Nanobody edits against a STAS domain-containing protein

Target, a STAS domain-containing protein from Gammaproteobacteria: MSISSDLNNNALVIHIEEEFNFHCQAEFRQAYEEKIQSDTSGITIDFLRTRYIDSASLGMMLILREYVGKHCQAQENRIELVNCTRDVIEILRVTNFEKLFLLK

Starting nanobody, numbered sequentially along the chain: EVQLVESGGGTVQPGGSLRLSCEVSGTNFREDPVGWDRQAPGKQRELVATIFPLGPKLYADSVKGRFAISRDKDKNTVYLEMNNLKPEDTAVYYCDVIYFPPGSRYFTKSWGQGTQVTVSS

Computed backbone of the complex, before any changes:
């Protein structure tokens, strides 16, 4: 399975798979790079299927945030992370990602 | 086991510069987030800067433009260049690493013993 995304009414939802790791770089970039525009109304990363993340995935999320800041500044501080497991939430908190992303 | 050894602290006047160094062992330094926290007297420990895998860097707002984090992967060393230092930068600076064992969702965060930075006239 690969990372996919949906764009509905200018809201982008990126669906992560079971493992979000170093090997996902190209797929994750492709899920957002041509789909975020100045009129994008929302950006969500969906961890419903995700069981494992690594340290590289944290870097990939920060790269997404920088991209959003350059192409749709209004959404830079409004990127939502949804359906995270308890283990994923703990990693995000210890790295202070809850100050940069909206954990829902 | 993770070992972190900080150096480079000292006393400087406002506007001065210091370079902190931290040698990290016992982790996969290339793939683990590494950085610096600080704690001023009577205050909570706060993030100063972190460098993540793939290159992104995160800075506290209070130090952006003045501090620069970097790493030398061959020496397993992370650096903090501190420029235009202010009295409010006075703190003990701790090197930290968030270690992710390969193939695991488990992680640990470790700090060194810290190095004192004092900015006063």
């Amino acid at each position: 399975m690969s990372i996919s995304s949906d764009l509905n009414n200018n809201a982008l939802v990126i669906h992560i798979e079971e493992e979000f790791n170093f090997h996902c770089q190209a797929e994750f970039r492709q899920a957002y790079e041509e789909k975020i525009q100045s009129d994008t109304s929302g950006i969500t990363i969906d961890f419903l299927r995700t069981r494992y993340i690594d340290s590289a995935s944290l870097g990939m999320m920060l790269i997404l945030r920088e991209y959003v800041g350059k192409h749709c500044q209004a959404q830079e501080n409004r990127i939502e992370l949804v359906n995270c497991t308890r283990d994923v939430i703990e990693i995000l908190r210890v790295t202070n990602f809850e100050k940069l992303f909206l954990l829902k | 086991e993770v070992q972190l050894v900080e150096s480079g602290g000292g006393t400087v006047q406002p506007g001065g510069s210091l370079r902190l160094s931290c040698e990290v062992s016992g982790t996969n330094f290339r793939e683990d987030p590494v950085g610096w926290d600080r704690q001023a007297p009577g205050k909570q420990r706060e993030l100063v800067a972190t460098i993540f895998p793939l290159g992104p860097k995160l800075y506290a707002d209070s130090v952006k433009g003045r501090f620069a984090i970097s790493r030398d992967k061959d020496k397993n060393t992370v650096y903090l260049e501190m420029n235009n230092l202010k009295p409010e930068d006075t703190a003990v600076y701790y090197c930290d690493v968030i270690y992710f064992p390969p193939g695991s969702r488990y992680f640990t965060k470790s700090w060194g013993q810290g190095t004192q930075v004092t900015v006063s006239s």

All structures and binding effects here were predicted by computation, and none was measured.

Mutant 1. Per the model, I98L+F107L probably enhanced recognition of the target. In CDR3, L107 kept F107's contact with target I91 but gave up E90 and V94, while L98, like I98, only grazed target V94 and T95. These contacts did not explain the gain. The pair became the current lead.

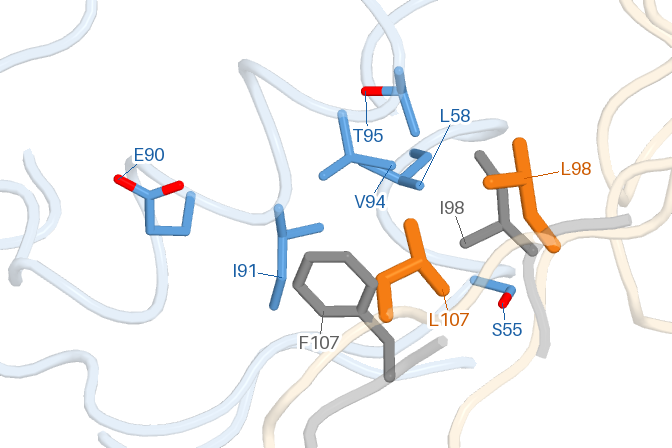
F107L and I98L near target I91, V94 and T95, with old side chains gray, new ones orange and target residues blue. The close-ups each come from a single predicted structure, whose polar contacts are dashed; some don't hold up in repeat predictions, and the text doesn't count them.

Mutant 2. With P53H+R105I, predicted binding was far poorer, and the complex could not be modelled reliably. In the current lead, P53 of CDR2 rested against target S55 and A56, whereas R105 of CDR3 only brushed target I91. Histidine may have been too bulky for the proline's site.

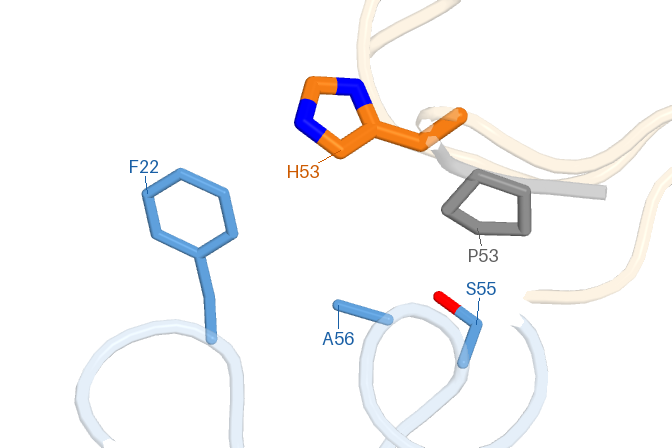
P53H with target F22, S55 and A56.

Mutant 3. The P53K+L58T mutant looked like a large step backward in the predictions. K53 left target S55 and A56 for F22. Also in CDR2, T58 kept target L62 but lost target L100. Both edits brought more polar side chains to largely nonpolar contacts, a plausible cost.

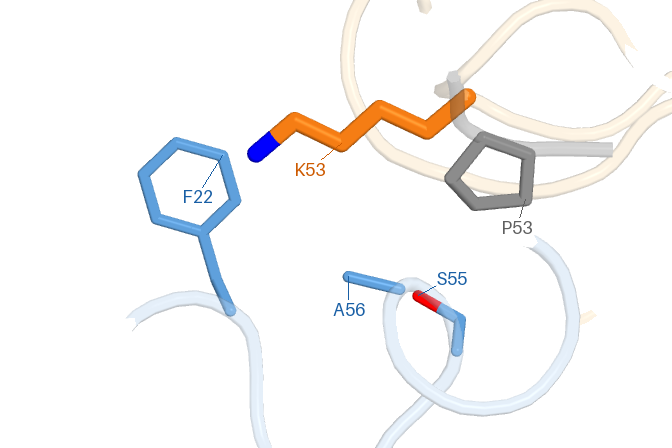
P53K with target F22, S55 and A56.

Mutant 4. Provided P33T+Y106R was present, the binder's hold was expected to tighten. In CDR1, proline's simple contact with target S55 gave way to backbone and side-chain hydrogen bonds; unlike proline, threonine has a backbone NH to donate. In CDR3, R106 formed a salt bridge with target D87, where tyrosine had made no lasting contact. Binder L98 also gained a backbone hydrogen bond to target S55, and binder R105 a salt bridge to target E19. Either edit could have helped, and both entered the current lead.

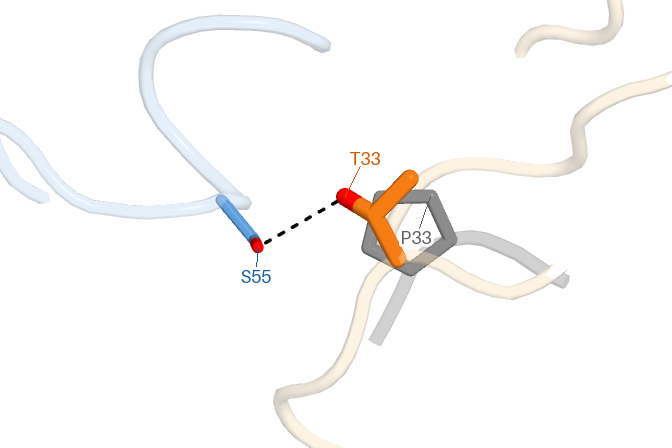
P33T with target S55.

Mutant 5. Per the model, L54G+F100I probably impaired recognition. L54 of CDR2 had lain against target Q25, A56 and I63, and glycine, lacking a side chain, kept none of these. I100 in CDR3 still met target D54, so the vacated leucine site seemed the likelier cause.

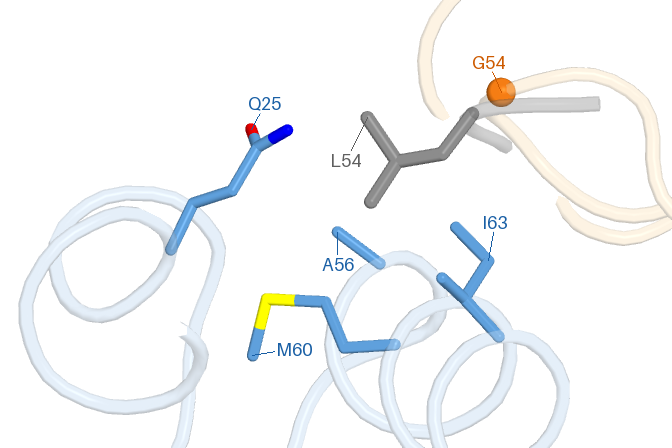
L54G with target Q25, A56, M60 and I63.

Mutant 6. If T33Q+L107Y was made, predicted binding was much poorer. The longer Q33 lost threonine's hydrogen bonds to target S55. Y107 made its own bonds to that serine and touched target I91 and T95, but left I53 and D54. Binder L98's bond to S55 and R106's salt bridge also disappeared, suggesting that the larger side chains displaced a better arrangement.

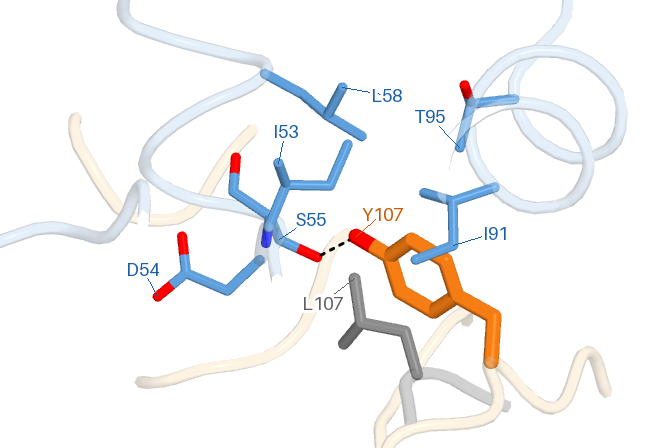
L107Y with target I53, D54, S55, I91 and T95.

Mutant 7. The F52R+R106K mutant looked like a major setback, with no trustworthy binding geometry predicted. F52 of CDR2 had sat against target L58, L62 and F97, a hydrophobic patch ill suited to arginine's charge. K106 kept the charge needed for target D87, making F52R the stronger suspect.

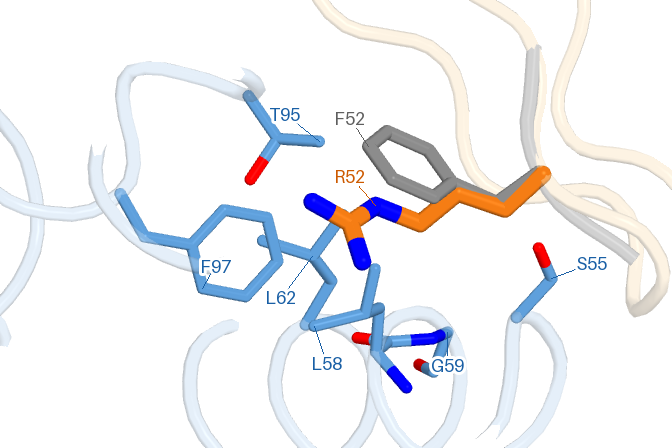
F52R laid onto the earlier design's pose, with target L58, L62 and F97.

Mutant 8. With P56V+L107F present, the modelled hold loosened greatly, and the binder's placement was uncertain. P56 of CDR2 had nestled against target G59, L62 and I63, where the helix's glycine leaves room for a close approach. Valine may have altered the loop's shape, while phenylalanine added bulk where L107 had met target I53, D54 and I91.

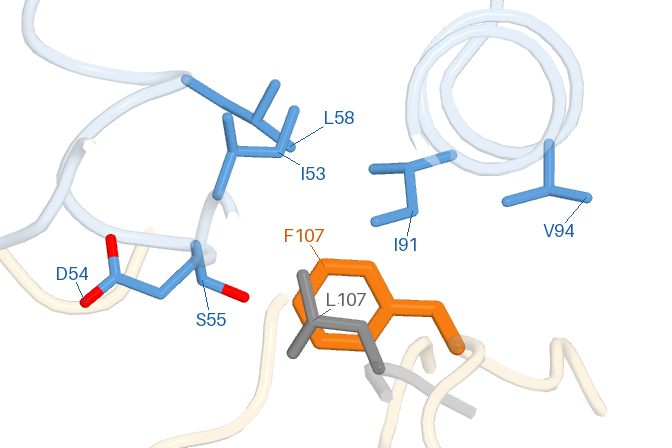
L107F with target I53, D54, S55 and I91.

Mutant 9. Per the model, E31T+T33S probably left recognition intact. In CDR1, T31 skimmed target S55 just as E31 had. S33 kept the backbone hydrogen bond to S55 but lost the side-chain one, suggesting that the latter was dispensable. The current lead stayed unchanged.

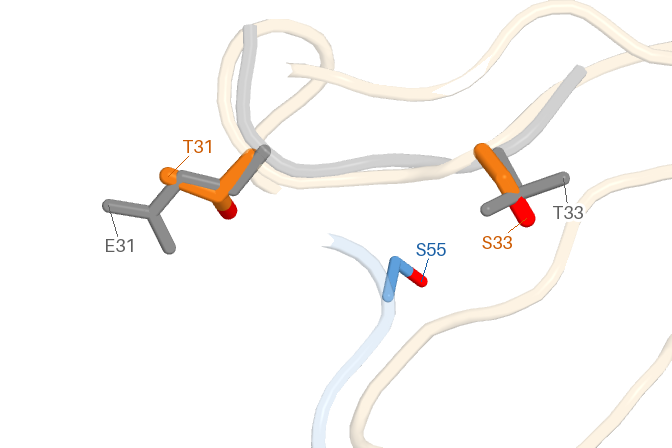
T33S and E31T with target S55.

Mutant 10. If D32E+L107F was made, binding was likely to be far poorer. E32 in CDR1 remained marginal at target S55. F107 returned to target E90, I91 and V94, leaving I53 and D54. Binder F100 gained contacts, but R105 lost target E19 and K109 lost its hydrogen bond to the target V94 backbone. The ring may have shifted CDR3 at the expense of these polar links.

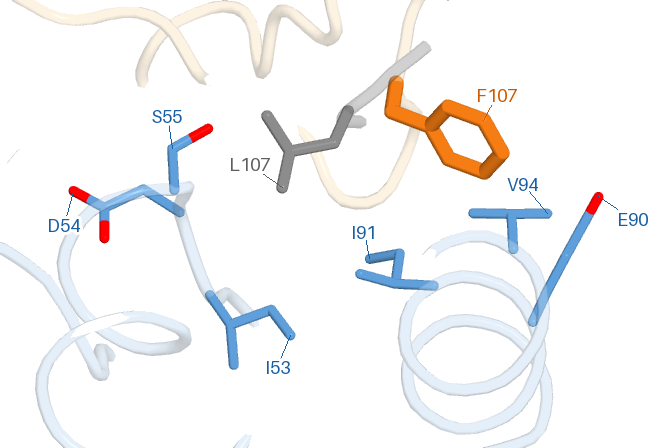
L107F with target I53, D54, E90, I91 and V94.

Mutant 11. The P53D+L107F mutant looked like a large step backward, yielding no dependable predicted complex. Aspartate put a charge where proline had fitted against target S55 and A56, and phenylalanine again replaced the leucine beside target I53, D54 and I91. Either could have been responsible.

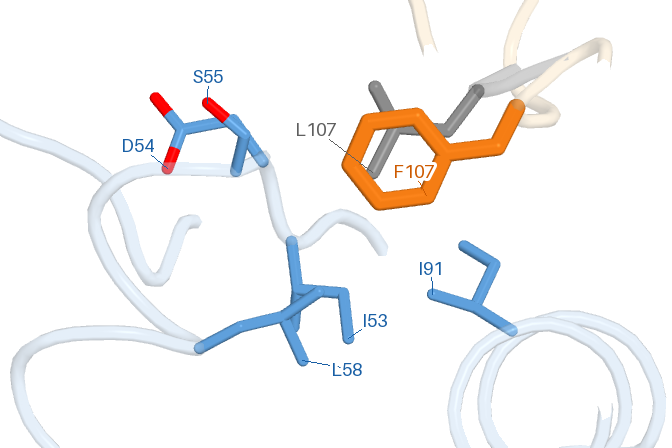
L107F with target I53, D54, L58 and I91.

Mutant 12. Provided T33V+P53I was present, the hold was expected to loosen sharply. V33 lost the hydrogen bonds to target S55, and I53 of the binder touched only target A56. Binder E31 gained a backbone bond to S55 while L98 lost its own. Hydrophobicity alone apparently could not stand in for the earlier fit.

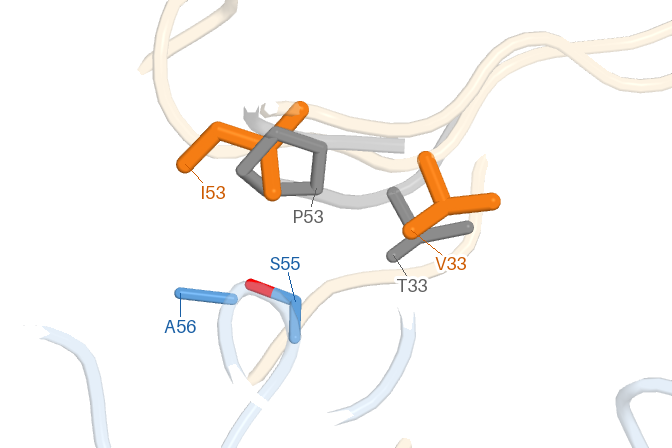
P53I and T33V with target S55 and A56.

Mutant 13. Per the model, F52L+L54V probably impaired recognition severely, and no reliable arrangement emerged. Both edits kept CDR2 nonpolar but shrank it. The smaller side chains may have underfilled F52's site at target L58, L62 and F97 and L54's at target Q25, A56 and I63.

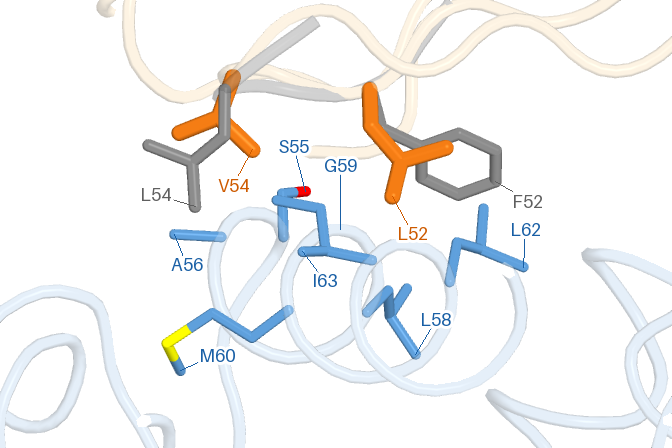
F52L and L54V laid onto the earlier design's pose, with target A56, L58, L62 and I63.

Mutant 14. With P56Y+L58I, predicted binding was far poorer, and the model could not place the binder with confidence. Tyrosine was probably too large for proline's close fit at target G59, L62 and I63. Isoleucine was the milder change, in the site facing target L62 and L100, but was not tested alone.

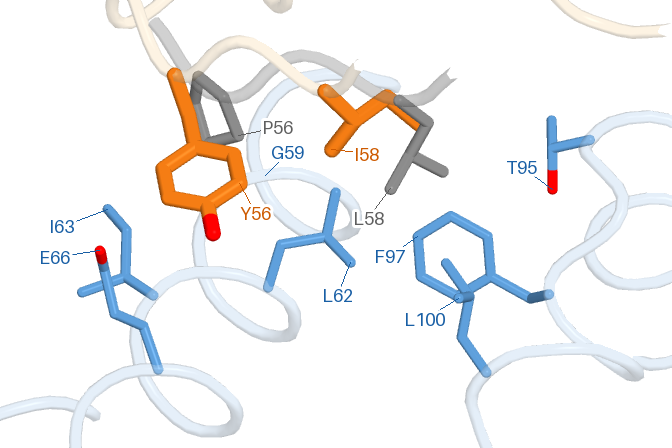
P56Y and L58I with target G59, L62, I63 and L100.

Mutant 15. The F52W+P56V mutant looked like a major loss, its predicted complex unreliable. Tryptophan enlarged the ring facing target L58, L62 and F97, and valine removed the proline beside target G59. Both remained hydrophobic, so shape seemed the likely problem.

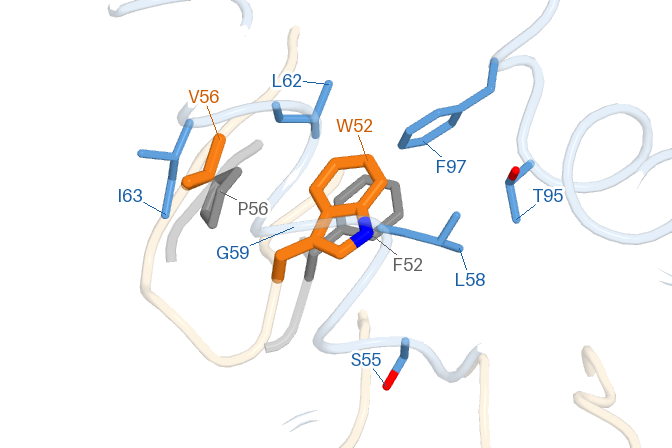
F52W and P56V with target L58, G59, L62, I63 and F97.

Mutant 16. With D32N+L54G present, the modelled hold loosened greatly. G54 again lost target Q25, A56 and I63, N32 lost its faint touch on target S55, and binder L107 left target I53. The drop exceeded that of L54G+F100I, hinting that D32 mattered beyond its slight contact.

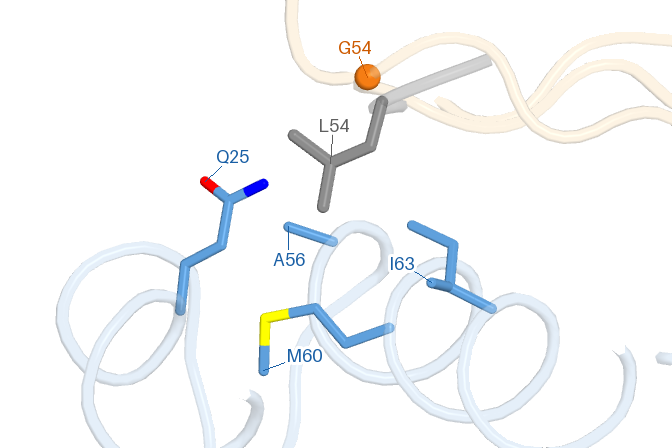
L54G with target Q25, A56, M60 and I63.

Mutant 17. Per the model, T33A+L58V probably enhanced recognition. A33 kept the backbone hydrogen bond to target S55 without any hydroxyl, and V58 still reached target L62 and L100. Smaller side chains may have seated more easily, though no new contact accounted for the gain. This pair joined the current lead.

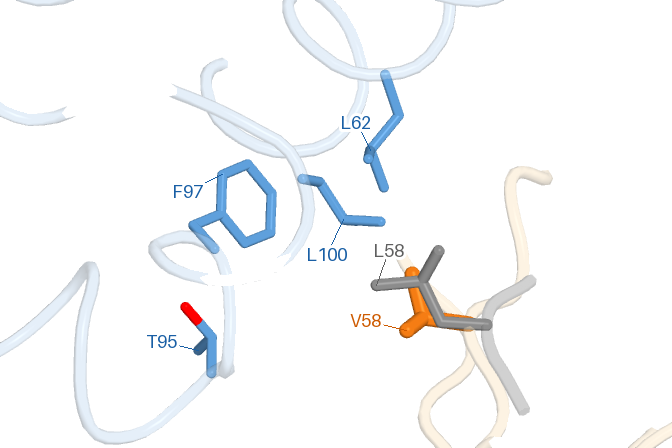
L58V with target L62, T95, F97 and L100.

Mutant 18. If D32P+L54R was made, predicted binding was much poorer. R54 hydrogen-bonded to target Q25 but abandoned M60 and I63, which leucine had covered. P32 made no lasting contact, and neighboring A33 lost its backbone bond to target S55. The new polar bond apparently could not repay these losses.

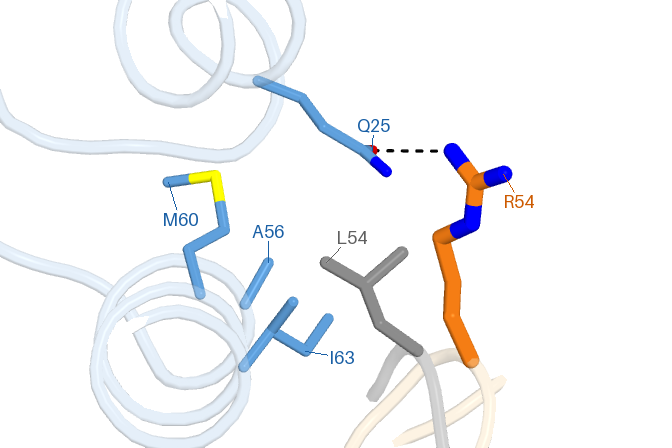
L54R with target Q25, A56, M60 and I63.

The best design was mutant 17, carrying P33A+L58V+I98L+Y106R+F107L relative to the start. It was predicted to bind far better than the starting nanobody, with a confidently modelled interface.

Final sequence: EVQLVESGGGTVQPGGSLRLSCEVSGTNFREDAVGWDRQAPGKQRELVATIFPLGPKVYADSVKGRFAISRDKDKNTVYLEMNNLKPEDTAVYYCDVLYFPPGSRRLTKSWGQGTQVTVSS

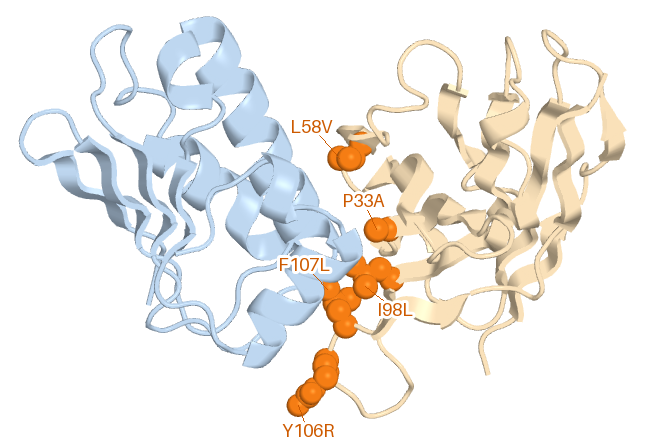
The final complex, with the target pale blue, the binder pale orange and side chains that differ from the start as orange spheres.

The predictions favored a closely fitted, nonpolar CDR2 against the target helix spanning S55 to I63. Binder F52 covered target L58, G59, L62 and F97; P53 met target S55 and A56; L54 reached target Q25, M60 and I63; and P56 lay over target G59, L62 and I63. Every mutant that changed one of these fared worse. Binder position 58 did well with valine against target L62 and L100.

Around that core, the predictions favored backbone hydrogen bonds to target S55 from binder L98 and from a small residue at 33, alanine in the best design. In CDR3, they favored leucine at 107 against target D54 and I91, beside F100's contact with target D54. Basic residues supplied the polar links: R105 to target E19, R106 to target D87 and K109 to the target V94 backbone.

The changes to avoid were charge or altered size at binder 52 and 54, loss of either CDR2 proline, an aromatic ring at 107, and possibly any replacement of D32. Because all edits came in pairs, each single-position preference remained an inference.